The binder covered a mostly helical surface of its target, a HigA2-like helix-turn-helix domain-containing protein from Noviherbaspirillum. Leucines, valines, prolines and a tyrosine formed a greasy patch there, with largely acidic side chains around it.

Target sequence: MLPSSELYSDPNGVIEVLIDELGFDDDEKFANALGLPIKTVDQLRRKAIKLEPRLLLQMLEISEFSTSELRNLVVARRTRYH

The binder was a 124-residue nanobody, starting from this sequence: QVKLEESGGGLVQAGGSLRLSCAASERIDNVIAMAWFRQAPGAEREFVAVIIVSNGDTYYADSVKGRFTISRDNAKVTVYLQMNNLKREDTAVYFCAVYAIIVVGGKPRVKKYWGQGTQVTVSS

Structure prediction before any mutation:
Amino acid sequence: MLPSSELYSDPNGVIEVLIDELGFDDDEKFANALGLPIKTVDQLRRKAIKLEPRLLLQMLEISEFSTSELRNLVVARRTRYH
Amino acid sequence: QVKLEESGGGLVQAGGSLRLSCAASERIDNVIAMAWFRQAPGAEREFVAVIIVSNGDTYYADSVKGRFTISRDNAKVTVYLQMNNLKREDTAVYFCAVYAIIVVGGKPRVKKYWGQGTQVTVSS
């Protein structure tokens, strides 16, 4: 999947990036992480509802770590529990 | 390393206006959204406003709607917050955020950039 300006006009692009990044198995786990009904995720994928800025921001916020930040978090946990 | 730098904060009387700016130290590709958050003393950081890069759609917290306007510069990674009719409740450190898609190990990932914050103080 390639990043493009169309990601938020196509909710499937955002959903797929986040599912892969966060290691979710399916849409249900994705929906649970966002506190959304699975119906809402289904509606987004079918484009039955628009991906509004509020929801897009919520999706982007669950991915609050970059790869570097995730590695730093793991290191900090090990230091704390030695 | 990409840095975000906020500016335009300061002391202002209630009813006054301020314009905040936030600029990236270098170009960030594939920016999806830019946002402002704020944190008052002893409070959790809270959302203020967001703008979607591709279409300019915006969304505002209820507490600032109609008084604040988010905008951006198409030519570079810069986001603005025009704050009008300021209230004492608007006193906080304001942070900008930039959300982009980067490619790590051949896979797209979300990258979130934060600024260091700028103080806004609204006096009676």

Numbering runs sequentially along each chain. At the outset, the binder's CDR1 lay against the target's Tyr8 and Leu60, CDR2 covered the area around Pro53, and CDR3 stretched from Val17 to Glu61. All structures and outcomes here came from computer prediction, and none was measured. Each round mutated the best design so far and was compared with it, and only improvements were carried forward.

Round 1 changed valine 50 to alanine in CDR2 and arginine 109 to asparagine in CDR3, and the binder ended up with weaker predicted binding. Valine had rested against the target's Pro53 and Leu57, whereas alanine only grazed Leu57. Asparagine stayed beside the target's Glu21 but lacked arginine's salt bridge to Asp20. Either loss could have been responsible.

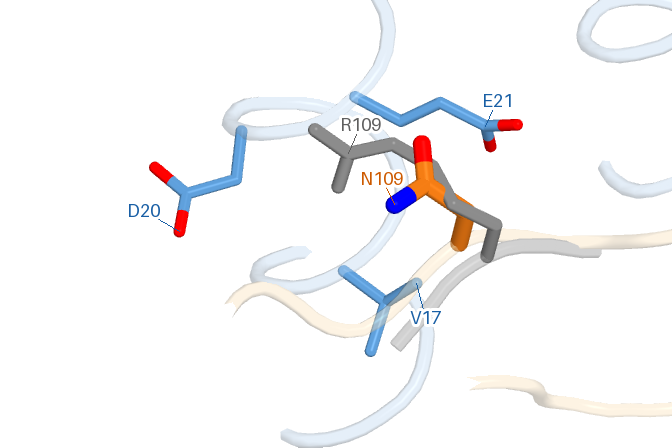
Arginine 109 to asparagine, with the old side chain in gray, the new one in orange and the target's Val17, Asp20 and Glu21 in blue. In every panel, a dashed line is a polar contact in that particular model; the text counts only contacts that most of the models share.

Round 2 took isoleucine 32 to glutamine in CDR1 and isoleucine 52 to serine in CDR2. Predicted engagement of the target intensified, and both mutations were kept. The contacts did not explain the gain: glutamine retained the target's Leu60 but left Tyr8, serine merely brushed Pro53 and Leu56 where isoleucine had nestled, and the binder's Asp57 now lay near the similarly charged Glu52 of the target.

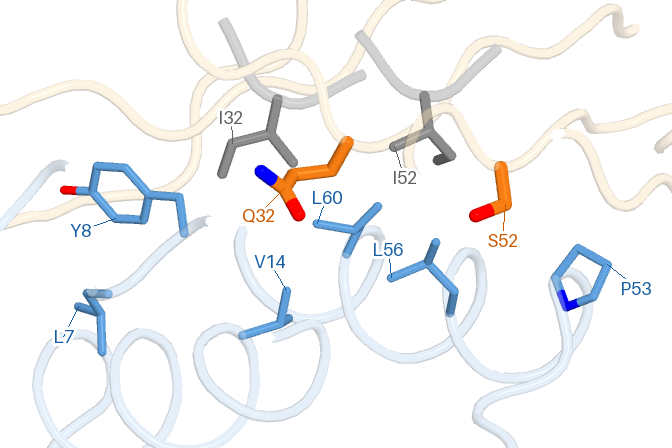
Isoleucine 32 to glutamine and isoleucine 52 to serine, with the target's Tyr8, Pro53, Leu56 and Leu60.

In round 3, the variant with asparagine 30 to valine and glutamine 32 to methionine was expected to bind about as well as the best design so far. Both CDR1 side chains became greasier. Valine added the target's Pro3 and Ser4 to its contact with Tyr8, and methionine reached Tyr8 as well as Leu60. More contact did not translate into a better design.

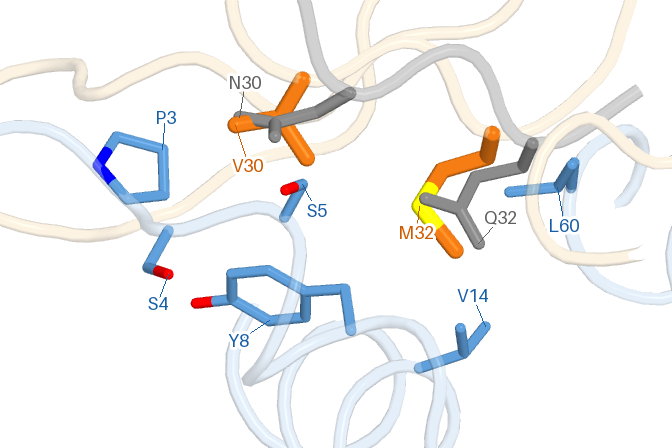
Asparagine 30 to valine and glutamine 32 to methionine, with the target's Pro3, Ser4, Tyr8 and Leu60.

As for round 4, threonine 58 to serine in CDR2 with tyrosine 99 to methionine in CDR3, predicted binding was far worse. The model could no longer place the binder reliably. Threonine had only skimmed the target's Pro53, but tyrosine had lain across Leu57, Leu60 and Glu61, hydrogen bonding to the glutamate. Methionine has neither ring nor hydroxyl, making it the likelier culprit.

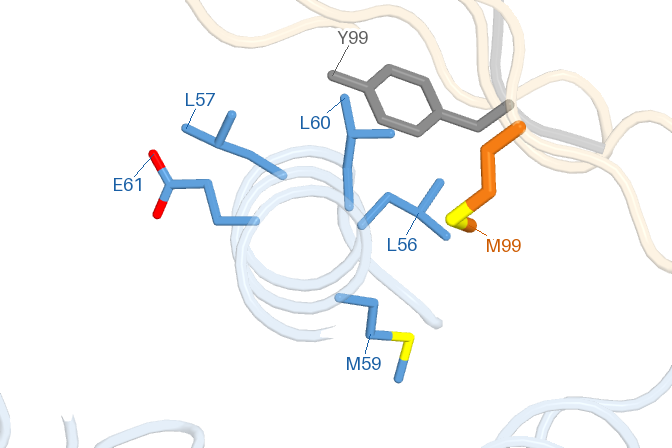
Tyrosine 99 to methionine, with the target's Leu57, Leu60 and Glu61.

Round 5 paired serine 52 to lysine with lysine 112 to arginine, and computed engagement waned sharply, leaving no dependable binding geometry. In CDR3, Lys112 had formed a salt bridge with the target's Glu61 and leaned on Glu64. Arginine preserves that charge, though in a bulkier group. The new lysine at 52 may have been more disruptive, bringing charge to a spot beside the target's nonpolar Pro53 and Leu56.

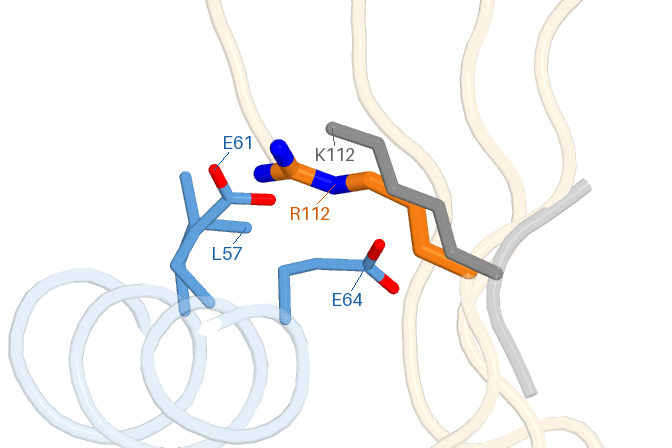
Lysine 112 to arginine, laid onto the earlier design's pose, with the target's Glu61 and Glu64.

The round 6 variant, isoleucine 101 to leucine and valine 103 to serine in CDR3, was expected to bind less tightly. Isoleucine had spanned the target's Tyr8 and Val17, but leucine kept only Tyr8, and serine lost valine's faint touch on Ser4. The binder's Val110 also lost the target's Leu18 and a backbone hydrogen bond to Glu21, suggesting that the disturbance spread along the loop.

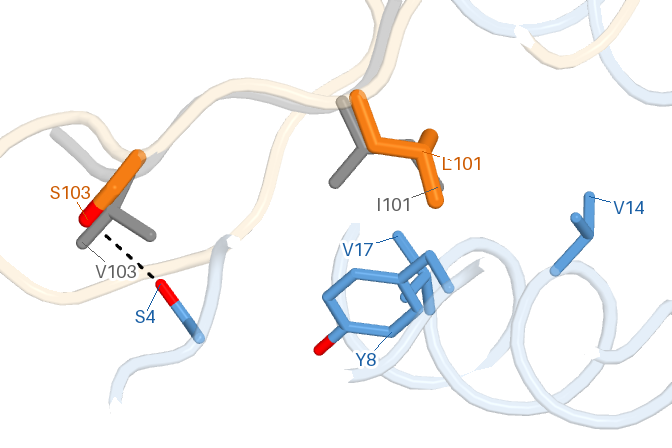
Isoleucine 101 to leucine and valine 103 to serine, with the target's Ser4, Tyr8 and Val17.

With serine 54 to methionine in CDR2 and lysine 112 to asparagine in round 7, the binder ended up far worse in predicted binding. Its placement became too uncertain to read contacts. Serine had just reached the target's Pro11, where methionine might be crowded, and short, neutral asparagine could not reproduce lysine's salt bridge to the target's Glu61.

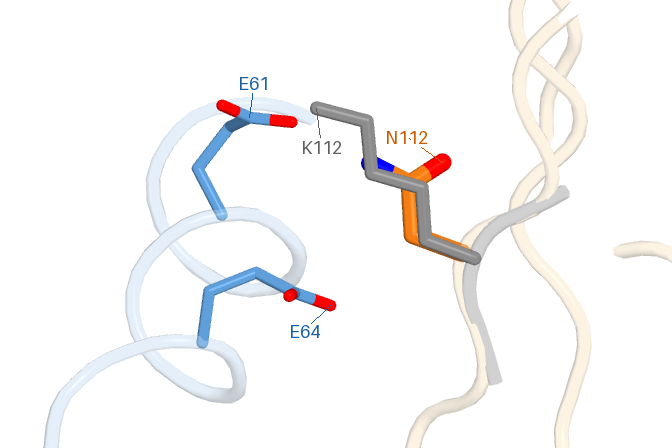
Lysine 112 to asparagine, laid onto the earlier design's pose, with the target's Glu61 and Glu64.

Round 8 returned serine 52 to isoleucine and changed lysine 107 to serine in CDR3. Modelled engagement waned. Isoleucine regained close contact with the target's Pro53 and Leu56, but the binder sat differently, while position 107 remained marginal to the target's Asp20. Together with round 2, this hinted that a small residue suited position 52, although neither round isolated it.

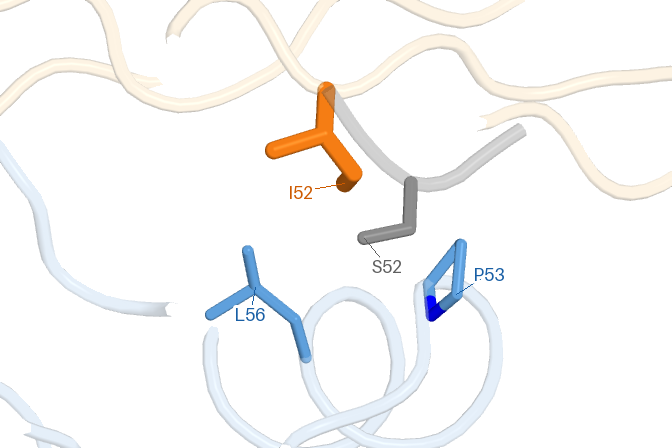
Serine 52 to isoleucine, with the target's Pro53 and Leu56.

Round 9 made two CDR2 mutations, valine 50 to tyrosine and aspartate 57 to leucine, and the variant was expected to bind far less tightly. No trustworthy complex emerged. Tyrosine may have been too large for valine's place against the target's Pro53 and Leu57, and leucine could not replace aspartate's salt bridge to the target's Lys50.

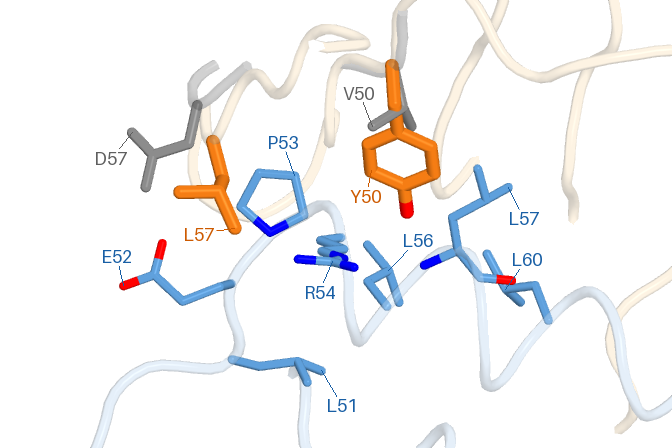
Valine 50 to tyrosine and aspartate 57 to leucine, laid onto the earlier design's pose, with the target's Glu52, Pro53 and Leu57.

As for asparagine 30 to isoleucine and valine 50 to isoleucine in round 10, predicted binding was worse. Both positions kept their target partners, Tyr8 for the first and Pro53 and Leu57 for the second. The binder's Val103 gained the target's Leu2, but its Tyr99 lost Leu57. Perhaps the extra carbon at position 50 interfered with how the tyrosine met that shared leucine.

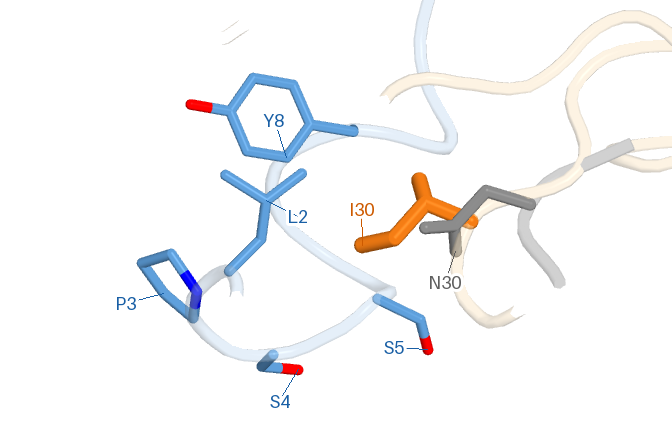
Asparagine 30 to isoleucine, with the target's Pro3, Ser4 and Tyr8.

Round 11 changed serine 54 to asparagine and asparagine 55 to aspartate in CDR2. Computed engagement intensified, and the pair was carried forward. Asn54 hydrogen bonded to the backbone of the target's Ser9 and settled against Pro11, which serine had hardly reached. Asp55 turned a glancing contact with the target's Lys50 into a salt bridge. Both supplied polar partners at the rim, and either may have driven the gain.

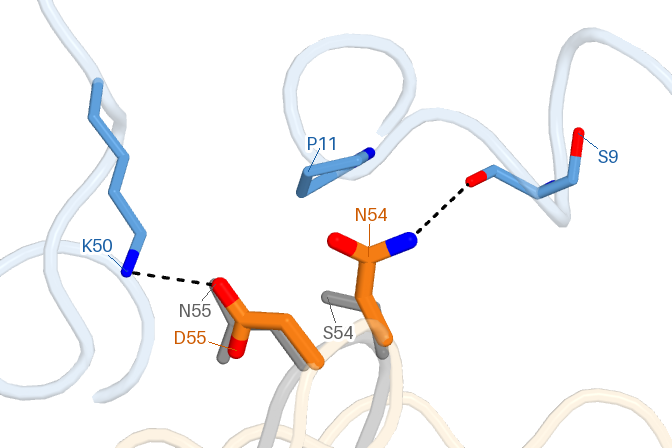
Serine 54 to asparagine and asparagine 55 to aspartate, with the target's Ser9, Pro11 and Lys50.

The round 12 variant, aspartate 57 to asparagine with tyrosine 99 to lysine, was expected to bind far less tightly than the best design so far. The model found no convincing arrangement. Asparagine removed a charge paired with the target's Lys50. Lysine might in principle reach the target's Glu61, but it would poorly replace an aromatic ring over Leu57 and Leu60.

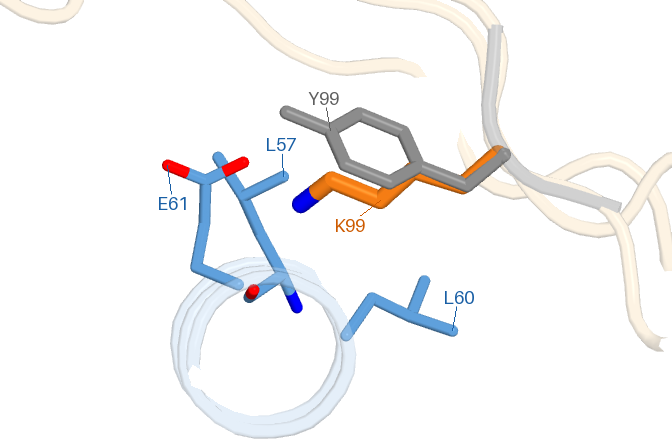
Tyrosine 99 to lysine, laid onto the earlier design's pose, with the target's Leu57, Leu60 and Glu61.

After glutamine 32 to valine and, in CDR3, proline 108 to tyrosine in round 13, the binder ended up with weaker predicted binding. By now Gln32 hydrogen bonded to the backbone of the target's Tyr8 and touched Val14 and Leu60. Valine touched Tyr8 and Leu60 but could not make that bond. Tyrosine added the target's Leu2 and Pro3 to proline's Leu7 and Val17, yet the binder's Asn54 and Val110 lost Pro11 and Leu18, respectively.

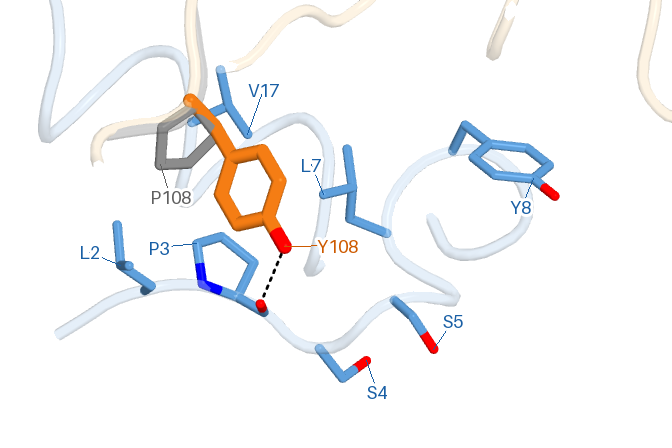
Proline 108 to tyrosine, with the target's Leu2, Pro3, Leu7 and Val17.

Round 14 combined valine 103 to leucine with arginine 109 to lysine, and modelled engagement persisted essentially unchanged. Valine had only grazed the target's Tyr8, and leucine found no lasting partner. Arg109, no longer bridged to the target's Asp20 in this design, simply lay along Glu21, as lysine did too.

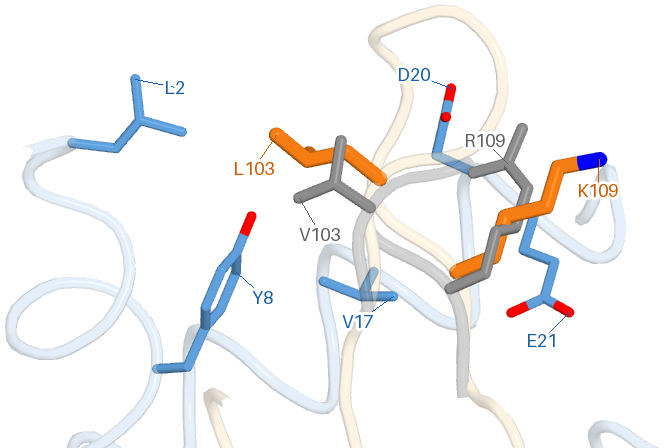
Valine 103 to leucine and arginine 109 to lysine, with the target's Tyr8, Asp20 and Glu21.

In round 15, the variant with arginine 109 to lysine and lysine 111 to arginine was expected to bind about as well as before. Lys109 again rested on the target's Glu21, and neither residue at CDR3 position 111 consistently met the target. Both swaps conserved charge, which probably made them easy to tolerate.

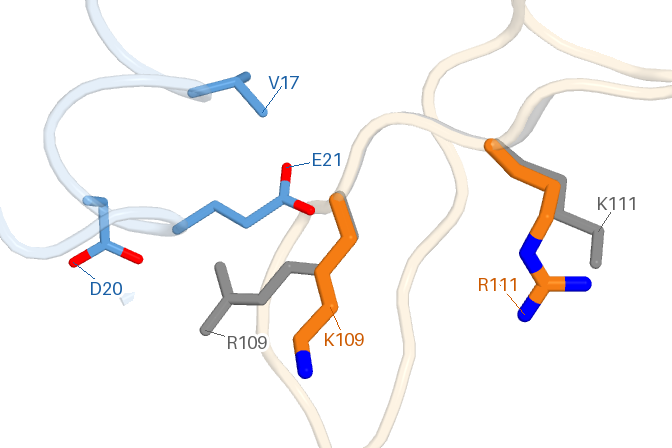
Arginine 109 to lysine and lysine 111 to arginine, with the target's Asp20 and Glu21.

As for round 16, serine 52 to threonine with proline 108 to arginine, predicted binding was far worse. Threonine pressed more closely on the target's Pro53 and Leu56, while arginine kept Val17 but lost Leu7. The binder moved, its Asn30 leaving the target's Tyr8 and its Gln32 losing both Val14 and the backbone hydrogen bond. Added bulk at 52 or the loss of proline's rigidity could have unseated it.

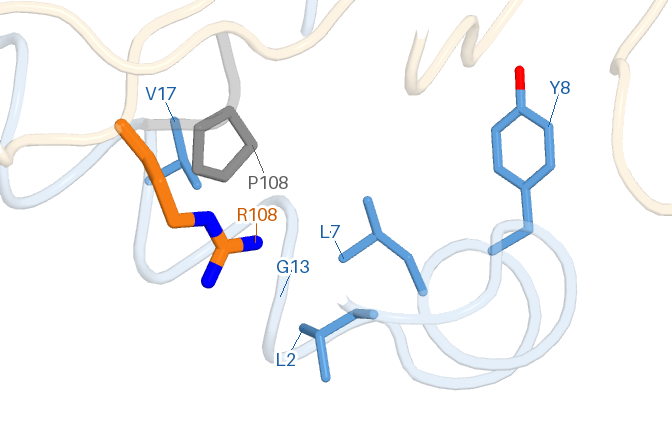
Proline 108 to arginine, with the target's Leu7, Tyr8 and Val17.

Round 17 brought together valine 103 to leucine and lysine 107 to arginine, and predicted engagement stayed about the same. Leucine reached the target's Leu2, and arginine formed a salt bridge with Asp20, which lysine had scarcely met. Such peripheral contacts may be worth little when water competes for the charges.

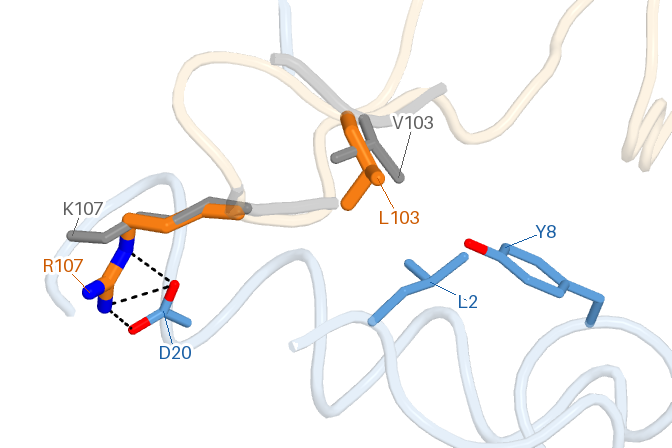
Valine 103 to leucine and lysine 107 to arginine, with the target's Leu2 and Asp20.

The round 18 variant, aspartate 57 to glutamine with valine 110 to tyrosine, was expected to bind far less tightly. Glutamine kept the target's Pro53 but lost the Lys50 salt bridge. Tyrosine retained the target's Leu18, Leu60 and Ser63, trading the backbone hydrogen bond with Glu21 for a bond to Leu60's backbone. New contacts appeared elsewhere, but the binder's Gln32 lost Val14 and Leu60 and its Ala35 lost Leu57, suggesting a disturbed core.

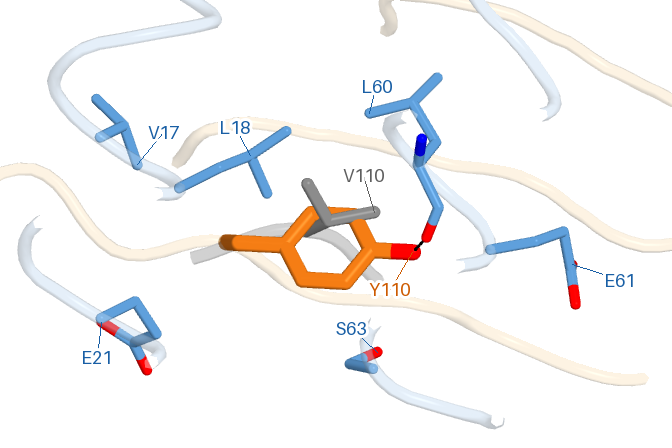
Valine 110 to tyrosine, with the target's Leu18, Glu21, Leu60 and Ser63.

The best design overall came from round 11 and carried isoleucine 32 to glutamine, isoleucine 52 to serine, serine 54 to asparagine and asparagine 55 to aspartate. It was predicted to bind far better than the starting design, with moderate confidence in the interface.

Final sequence: QVKLEESGGGLVQAGGSLRLSCAASERIDNVQAMAWFRQAPGAEREFVAVISVNDGDTYYADSVKGRFTISRDNAKVTVYLQMNNLKREDTAVYFCAVYAIIVVGGKPRVKKYWGQGTQVTVSS

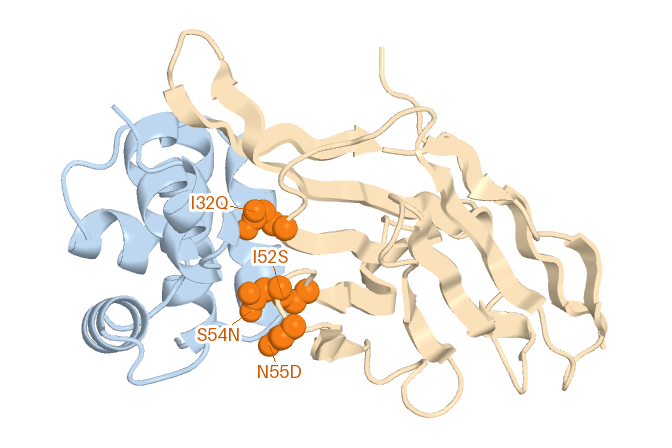
The final complex, with the target in pale blue, the binder in pale orange and side chains that differ from the start as orange spheres.

Since mutations came in pairs, preferences at single positions remain inferences. Over the target's Pro53, Leu57 and Leu60, the predictions favored a closely fitted nonpolar core of the binder's Phe47, Val50, Tyr59 and Tyr99, with Tyr99 also hydrogen bonding to the target's Glu61. Along the target's Leu7, Tyr8, Val17 and Leu18, they favored the compact Ile101, Pro108 and Val110 of CDR3.

Around this core they favored binder amides at 32 and 54 to meet the target's backbone, a small serine at 52, aspartates at 55 and 57 for the target's Lys50, and lysine at 112 for its Glu61. Conservative swaps at binder positions 103, 107, 109 and 111 made little difference. The predictions argued against enlarging 50, 52, 108 or 110, replacing Tyr99, neutralizing Asp57, or assuming that more contact means a better binder.